Engineer: A glutamate juts from a helix of our target, a bacterial glycosyltransferase family 2 protein, with both acidic and greasy neighbours. The binder is a nanobody, numbered sequentially along its chain.

Target: MMKNQPLVSIITPFLNTETFIREAIESVLIQSYENWELLLVDDGSTDGSTAIAQEYASLYPEKVHYLDHDGHQNCGKSTSRNLGISKAKGKYIAFLDADDVFLPQKLEQQVAILESQPETGTGYGAHSTLA

Starting nanobody: QVQLQESGGGLVQAGGSLRLSCAASGRTISGYIMGWFRQAPGKEREFVAAITWGGAITYDADSVKGRFAISRDNAKNTVYLQMNSLKPEDTAVYYCAANKRPGLASSAERYDYWGQGTQVTVSS

Co-folded model of the target and the binder:
């Protein structure tokens, strides 16, 4: 009866992945689980990656967000993931590399697993990371 | 508002091939998931294939997997359906459709814009 869909923040750092990033982004856009946000973190790309990420952020501005480091700097993958985490609003975090894809039911299945687990306490915890 | 026009249908012998085209006008198709559906006499319209905005991901119905291939050329504002190893049960009117919303694209109710259809008849 209850339709509780916690928000999933998907974090995709990218650097010079113009040949892959479109497929990565589109694999999120087609997820069967609807309550997600996608944080595309540009690590100083010099190829067409930036334009592609910004195109999708323009198409779906409520769900797809383009993030950059100050001065468009290359800060490294870990730093870019941390920038994404700092902006994430979801109960759950998922990481998607810019050269990888999610299967269409990835989020639905992972959220179902985590939501079925017993938990104690207040329900005001930090993010939980999907597998 | 995008307008869609299919072409390339016709009569073909079983085992043969056809290539359907769907020309779009009014808007570029780059912002849409594009799909092909078909409807045989006395049957409900069924999903055939879909292709994402940039063509990175395609989906095929099980009944056509390995035989049909959807593709798109956004510069020509056109979608294609290559149909190989045709069978009499592929006889139907084939429709091109466009969907702007994110999410799974195999469901006909997700598509807001439809072509007029093109007849494909496969003789035994």
């Amino acid at each position: 009866m209850m339709k509780n869909q916690p928000l999933v923040s998907i974090i995709t750092p990218f650097l010079n992945t113009e040949t892959f990033i479109r497929e990565a982004i589109e694999s999120v856009l087609i997820q069967s689980y609807e309550n997600w946000e996608l944080l595309l973190v540009d690590d100083g790309s010099t190829d067409g990656s930036t334009a592609i990420a910004q195109e999708y952020a323009s198409l779906y501005p409520e769900k797809v967000h383009y993030l950059d480091h100050d001065g468009h700097q290359n800060c490294g993958k870990s730093t870019s993931r941390n920038l994404g985490i700092s902006k994430a609003k979801g109960k759950y975090i998922a990481f998607l590399d810019a050269d990888d894809v999610f299967l269409p039911q990835k989020l639905e299945q992972q959220v179902a697993i985590l939501e079925s687990q017993p938990e104690t306490g207040t329900g005001y915890g930090a993010h939980s990371t999907l597998a | 508002q995008v307008q869609l026009q299919e072409s390339g249908g016709g009569l073909v012998q079983a085992g043969g091939s056809l290539r359907l085209s769907c020309a779009a006008s009014g808007r570029t198709i780059s912002g849409y998931i594009m799909g092909w559906f078909r409807q045989a006499p006395g049957k409900e319209r069924e999903f055939v294939a879909a292709i994402t905005w940039g063509g990175a991901i395609t989906y095929d119905a099980d009944s056509v997997k390995g035989r049909f291939a959807i593709s798109r050329d956004n510069a020509k504002n056109t979608v294609y359906l290559q149909m190989n190893s045709l069978k009499p049960e592929d006889t139907a009117v084939y429709y091109c459709a466009a969907n702007k919303r994110p999410g799974l694209a195999s469901s006909a109710e997700r598509y807001d814009y439809w072509g007029q259809g093109t007849q494909v008849t496969v003789s035994s």

Analyst: All the structures and outcomes here are computed, and none is measured. The starting nanobody has no reliable placement on the target.

Engineer: What does changing binder threonine 52 to asparagine, in CDR2, do?

Analyst: The modelled interaction gets weaker. Neither version settles into a dependable position, so contacts can't explain why.

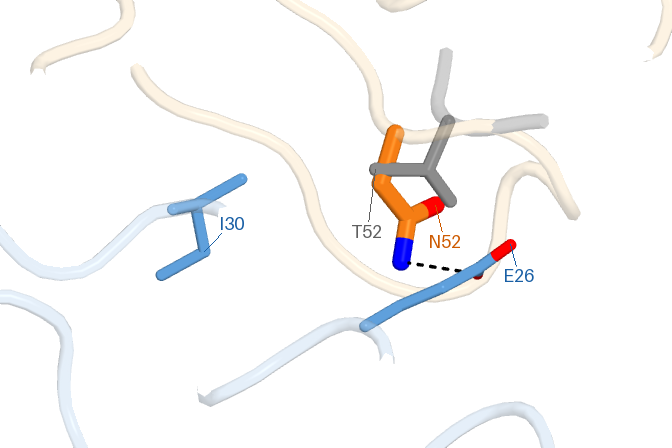
Threonine 52 to asparagine near target Glu26 and Ile30, with the old side chain gray, the new one orange and target residues blue. Dashes in these pictures mark polar contacts in a single prediction; the discussion ignores those that don't recur across predictions.

Engineer: And glycine 55 to lysine, in the same loop?

Analyst: That makes the modelled interaction much stronger, and this variant becomes the baseline. The nanobody now has a defined position, with Lys55 grazing target Glu26. Positive charge may suit this acidic helix, though so faint a contact hardly explains the gain.

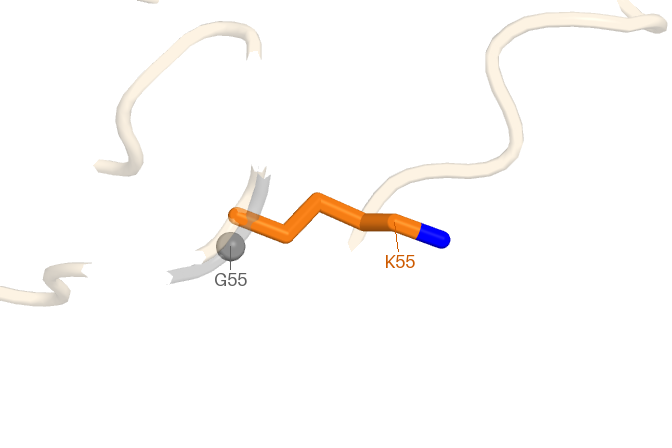
Glycine 55 to lysine, with no target residue close enough to draw.

Engineer: With Lys55 in place, what about threonine 52 to valine?

Analyst: The modelled interaction becomes much weaker. Thr52 rests against target Glu26 and hydrogen-bonds to it, whereas the valine variant has no reliable placement. Valine has a similar shape but no hydroxyl, so that bond may matter in this particular setting.

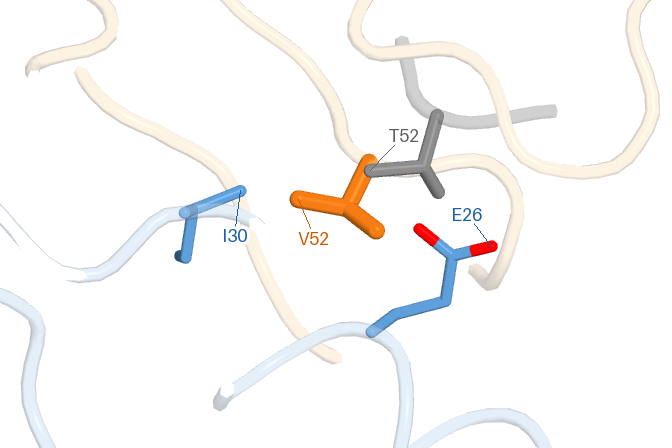
Threonine 52 to valine, beside target Glu26 and Ile30.

Engineer: How does tyrosine 59 to alanine, also in CDR2, fare?

Analyst: It gives a far stronger modelled interaction and is carried forward. Tyr59 leans on target Ile30, while alanine makes no lasting contact. Losing a contact doesn't itself explain a gain, but perhaps the bulky ring keeps the rest of the loop from seating well.

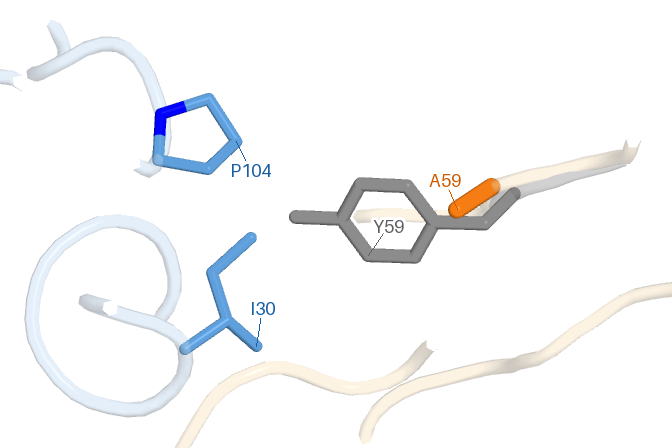
Tyrosine 59 to alanine, with target Ile30 and Pro104.

Engineer: Over in CDR1, what happens with glycine 31 to leucine?

Analyst: The modelled interaction weakens sharply. The backbone of Gly31 hydrogen-bonds to target Tyr60, and with leucine the nanobody's position becomes uncertain. A side chain here probably obstructs that close approach.

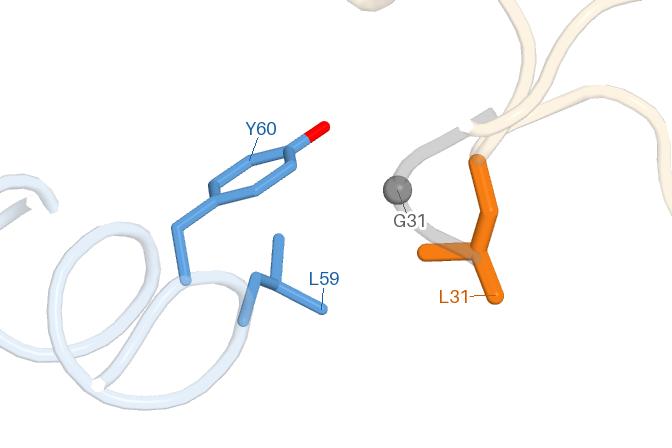
Glycine 31 to leucine, near target Leu59 and Tyr60.

Engineer: Suppose we combine tyrosine 32 to alanine, lysine 55 to glycine, isoleucine 57 to valine and glutamate 109 to glycine?

Analyst: The modelled interaction is about the same, so the baseline stays. Binder position 32 loses a faint touch on target Tyr60, while Gly55 gains a backbone hydrogen bond to target Glu26. Val57 keeps isoleucine's contact with Glu26 but gives up target Ser27. Position 109, in CDR3, has no lasting contact either way. Gains and losses could be cancelling.

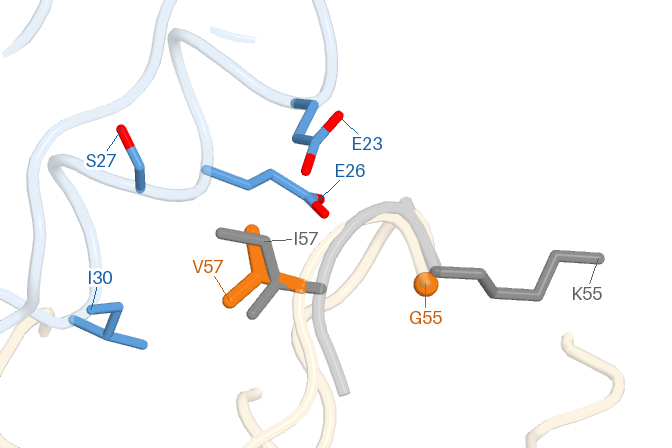
Isoleucine 57 to valine and lysine 55 to glycine, with target Glu23, Glu26, Ser27 and Ile30.

Engineer: Then what does lysine 55 to glycine do alone?

Analyst: Alone, it leaves the modelled interaction far weaker. A light touch on target Glu26 gives way to no dependable placement at all. The previous variant tolerates this glycine, so its effect seems to depend on the accompanying changes.

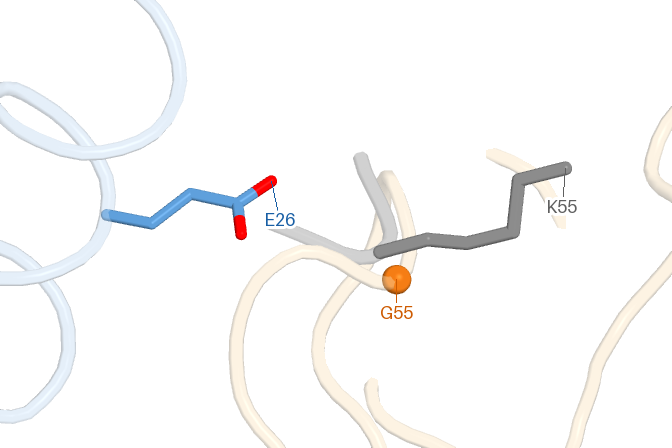
Lysine 55 to glycine, beside target Glu26.

Engineer: What about tyrosine 32 to arginine, threonine 52 to serine, alanine 56 to serine and glycine 103 to asparagine together?

Analyst: The modelled interaction is much weaker. In the baseline, Tyr32 brushes target Tyr60, and Thr52 hydrogen-bonds to target Glu26. Ala56 nestles against target Arg22 and Glu23, with its backbone bonded to Glu26, while Gly103 in CDR3 bonds backbone to backbone with target Leu29. The variant has no reliable position, and no single change can be blamed.

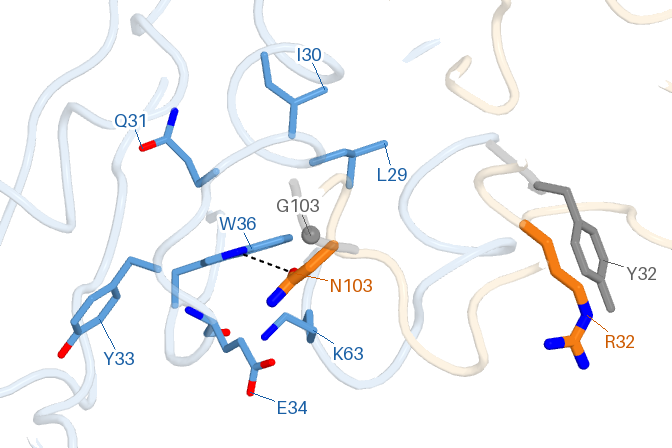
Glycine 103 to asparagine and tyrosine 32 to arginine, with target residues including Leu29, Ile30, Glu34 and Lys63.

Engineer: And lysine 55 to arginine?

Analyst: The modelled interaction is essentially unchanged, and lysine stays. Arginine only skims target Glu26, just as lysine does. Both are long and positive, which may make them interchangeable here.

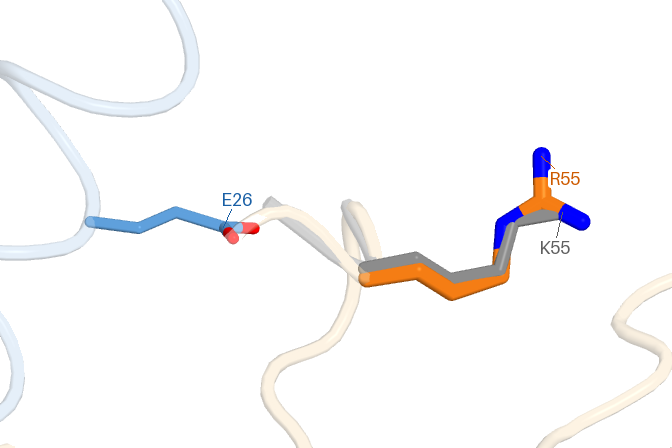
Lysine 55 to arginine, beside target Glu26.

Engineer: How about threonine 52 to arginine?

Analyst: There the modelled interaction gets far weaker. Threonine's snug, hydrogen-bonded fit against target Glu26 is replaced by an uncertain placement. Arginine could pair with a glutamate in principle, but it is probably too long for this spot.

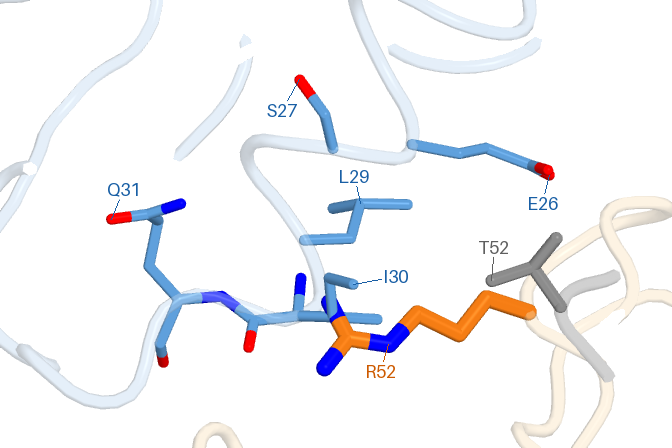
Threonine 52 to arginine, laid onto the earlier design's pose, with target Glu26, Ser27, Leu29, Ile30 and Gln31.

Engineer: What comes of threonine 52 to valine, lysine 55 to glycine, isoleucine 57 to valine and alanine 105 to valine in one variant?

Analyst: The modelled interaction gets stronger, and all four enter the baseline. Val52 gives up the hydrogen bond but lies against target Glu26 and Leu29. Gly55 grazes Glu26, as lysine does. Val57 trades target Ser27 for Glu23, stays against Glu26 and adds a backbone hydrogen bond to it. In CDR3, Val105 presses on target Ile30, which alanine only brushes, while Pro102 loses contact with target Lys63.

Closer nonpolar packing may be the reason, but no one change earns the credit. Val52 and Gly55 each weaken the modelled interaction when introduced alone, so context evidently matters.

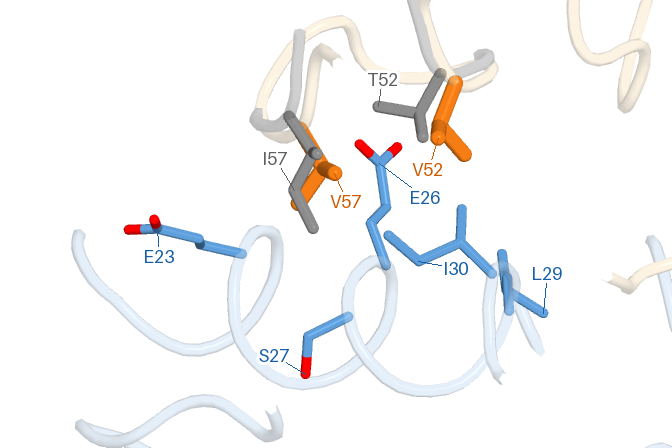
Isoleucine 57 to valine and threonine 52 to valine, with target Glu23, Glu26, Ser27, Leu29 and Ile30.

Engineer: From there, what does glycine 54 to arginine do in CDR2?

Analyst: It makes the modelled interaction much weaker. Gly54 offers a backbone hydrogen bond to target Glu26, and with arginine no clear placement emerges. The loop probably needs glycine's small size or flexibility to fit around that glutamate.

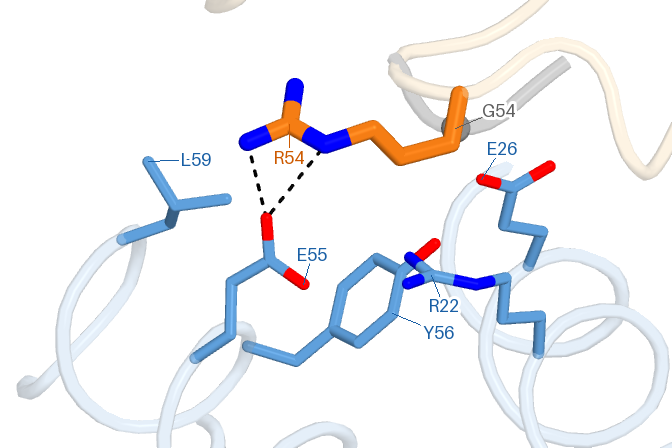
Glycine 54 to arginine, with target Arg22, Glu26, Glu55, Tyr56 and Leu59.

Engineer: And valine 57 to arginine?

Analyst: A far weaker modelled interaction results. Valine sits against target Glu23 and Glu26, with its backbone bonded to the latter, while the arginine variant can't be placed reliably. Since isoleucine also fits here, a branched nonpolar side chain seems to suit the position better than a long charged one.

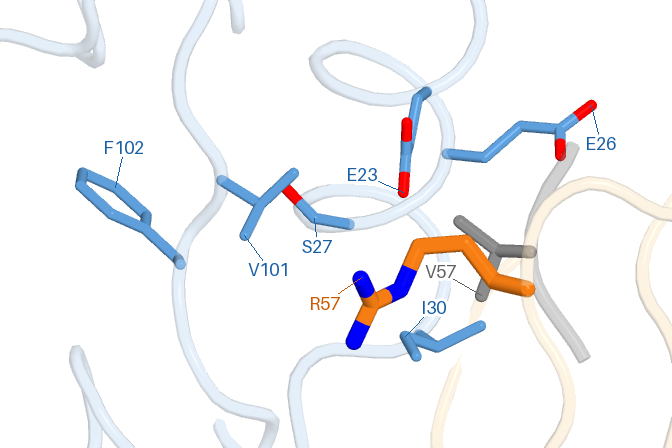
Valine 57 to arginine, with target residues including Glu23, Glu26, Ser27 and Ile30.

Engineer: Take serine 30 to phenylalanine, glycine 31 to aspartate and isoleucine 33 to phenylalanine in CDR1, plus arginine 110 to tyrosine in CDR3. What happens?

Analyst: The modelled interaction weakens greatly. Position 30 loses its light touch on target Leu59. Asp31 merely brushes target Leu59 and Tyr60, without glycine's backbone bond, and Tyr110 loses arginine's salt bridge to target Glu34. Phe33 does lie against target Leu29 and Tyr60, where isoleucine only skims Leu29. Binder Trp53 also shifts its hydrogen bond from target Glu55 to Tyr60 and rests against both. The lost polar links may outweigh the added packing, though the changes can't be separated.

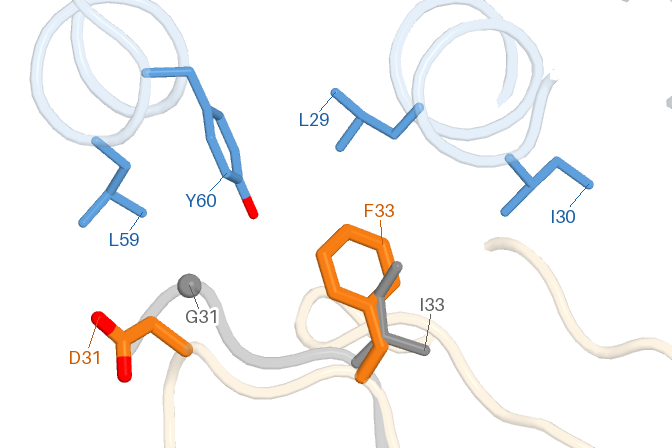
Isoleucine 33 to phenylalanine and glycine 31 to aspartate, with target Leu29, Ile30, Leu59 and Tyr60.

Engineer: What about arginine 101 to asparagine, in CDR3?

Analyst: The modelled interaction holds about level, and the baseline keeps arginine. Neither residue makes lasting contact with the target, which probably explains the indifference.

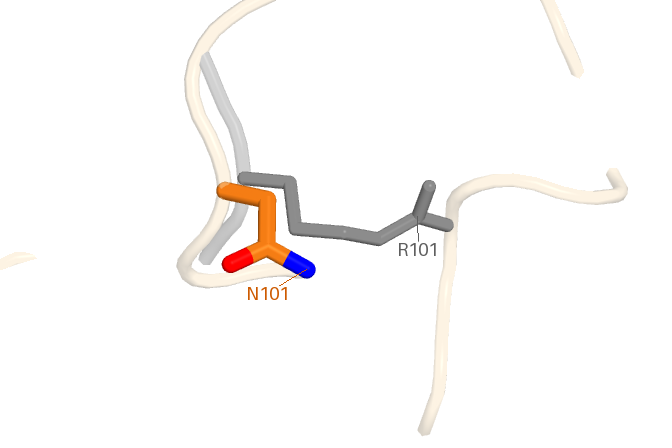
Arginine 101 to asparagine, with no target residue near enough to draw.

Engineer: And glycine 103 to phenylalanine?

Analyst: With that, the modelled interaction is much weaker. Glycine's backbone hydrogen bond to target Leu29 disappears, and phenylalanine makes only glancing contact with target Leu29, Ile30, Gln31 and Glu34. The ring likely holds the two backbones apart.

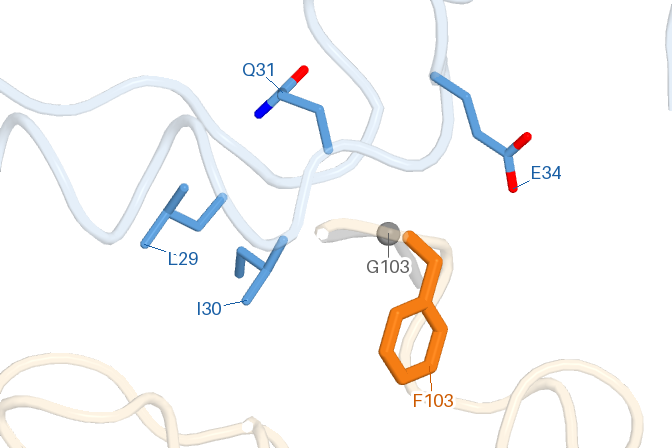
Glycine 103 to phenylalanine, with target Leu29, Ile30, Gln31 and Glu34.

Engineer: Which design comes out best overall?

Analyst: The one that differs from the start by threonine 52 to valine, isoleucine 57 to valine, tyrosine 59 to alanine and alanine 105 to valine, with position 55 back at glycine. Its modelled interaction is far stronger than the starting nanobody's, and its interface is confidently predicted.

Final nanobody: QVQLQESGGGLVQAGGSLRLSCAASGRTISGYIMGWFRQAPGKEREFVAAIVWGGAVTADADSVKGRFAISRDNAKNTVYLQMNSLKPEDTAVYYCAANKRPGLVSSAERYDYWGQGTQVTVSS

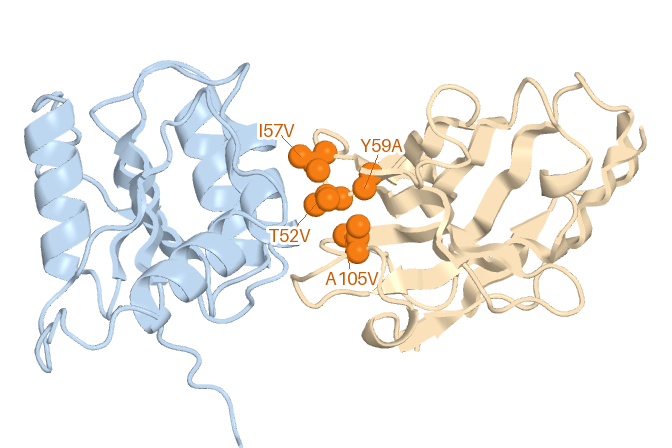
The whole final complex, with the target pale blue, the binder pale orange and side chains that differ from the start as orange spheres.

Engineer: So what does this target want from a binder?

Analyst: The predictions favor a compact CDR2 fitted around target Glu26, with backbone hydrogen bonds from binder Gly54, Ala56 and Val57, and Val52 alongside. They also favor glycine at binder positions 31 and 103, where the backbone reaches target Tyr60 and Leu29.

Nonpolar side chains fill out the modelled interface. Binder Trp53 lies against target Tyr56 and Leu59 while hydrogen-bonding to Glu55, and binder Pro102 meets target Leu29, Trp36 and Tyr60. Binder Leu104 rests on target Ser32, and binder Val105 on target Ile30. Binder Arg110 adds a salt bridge to target Glu34. Several of these are never varied alone, so their individual worth is uncertain.

The predictions favor alanine over tyrosine at binder position 59, and argue against bulk at 31, 54 and 103. They also argue against arginine at 52, 54 or 57, however inviting the nearby glutamates look. Positions 52 and 55 are best judged together with their neighbours.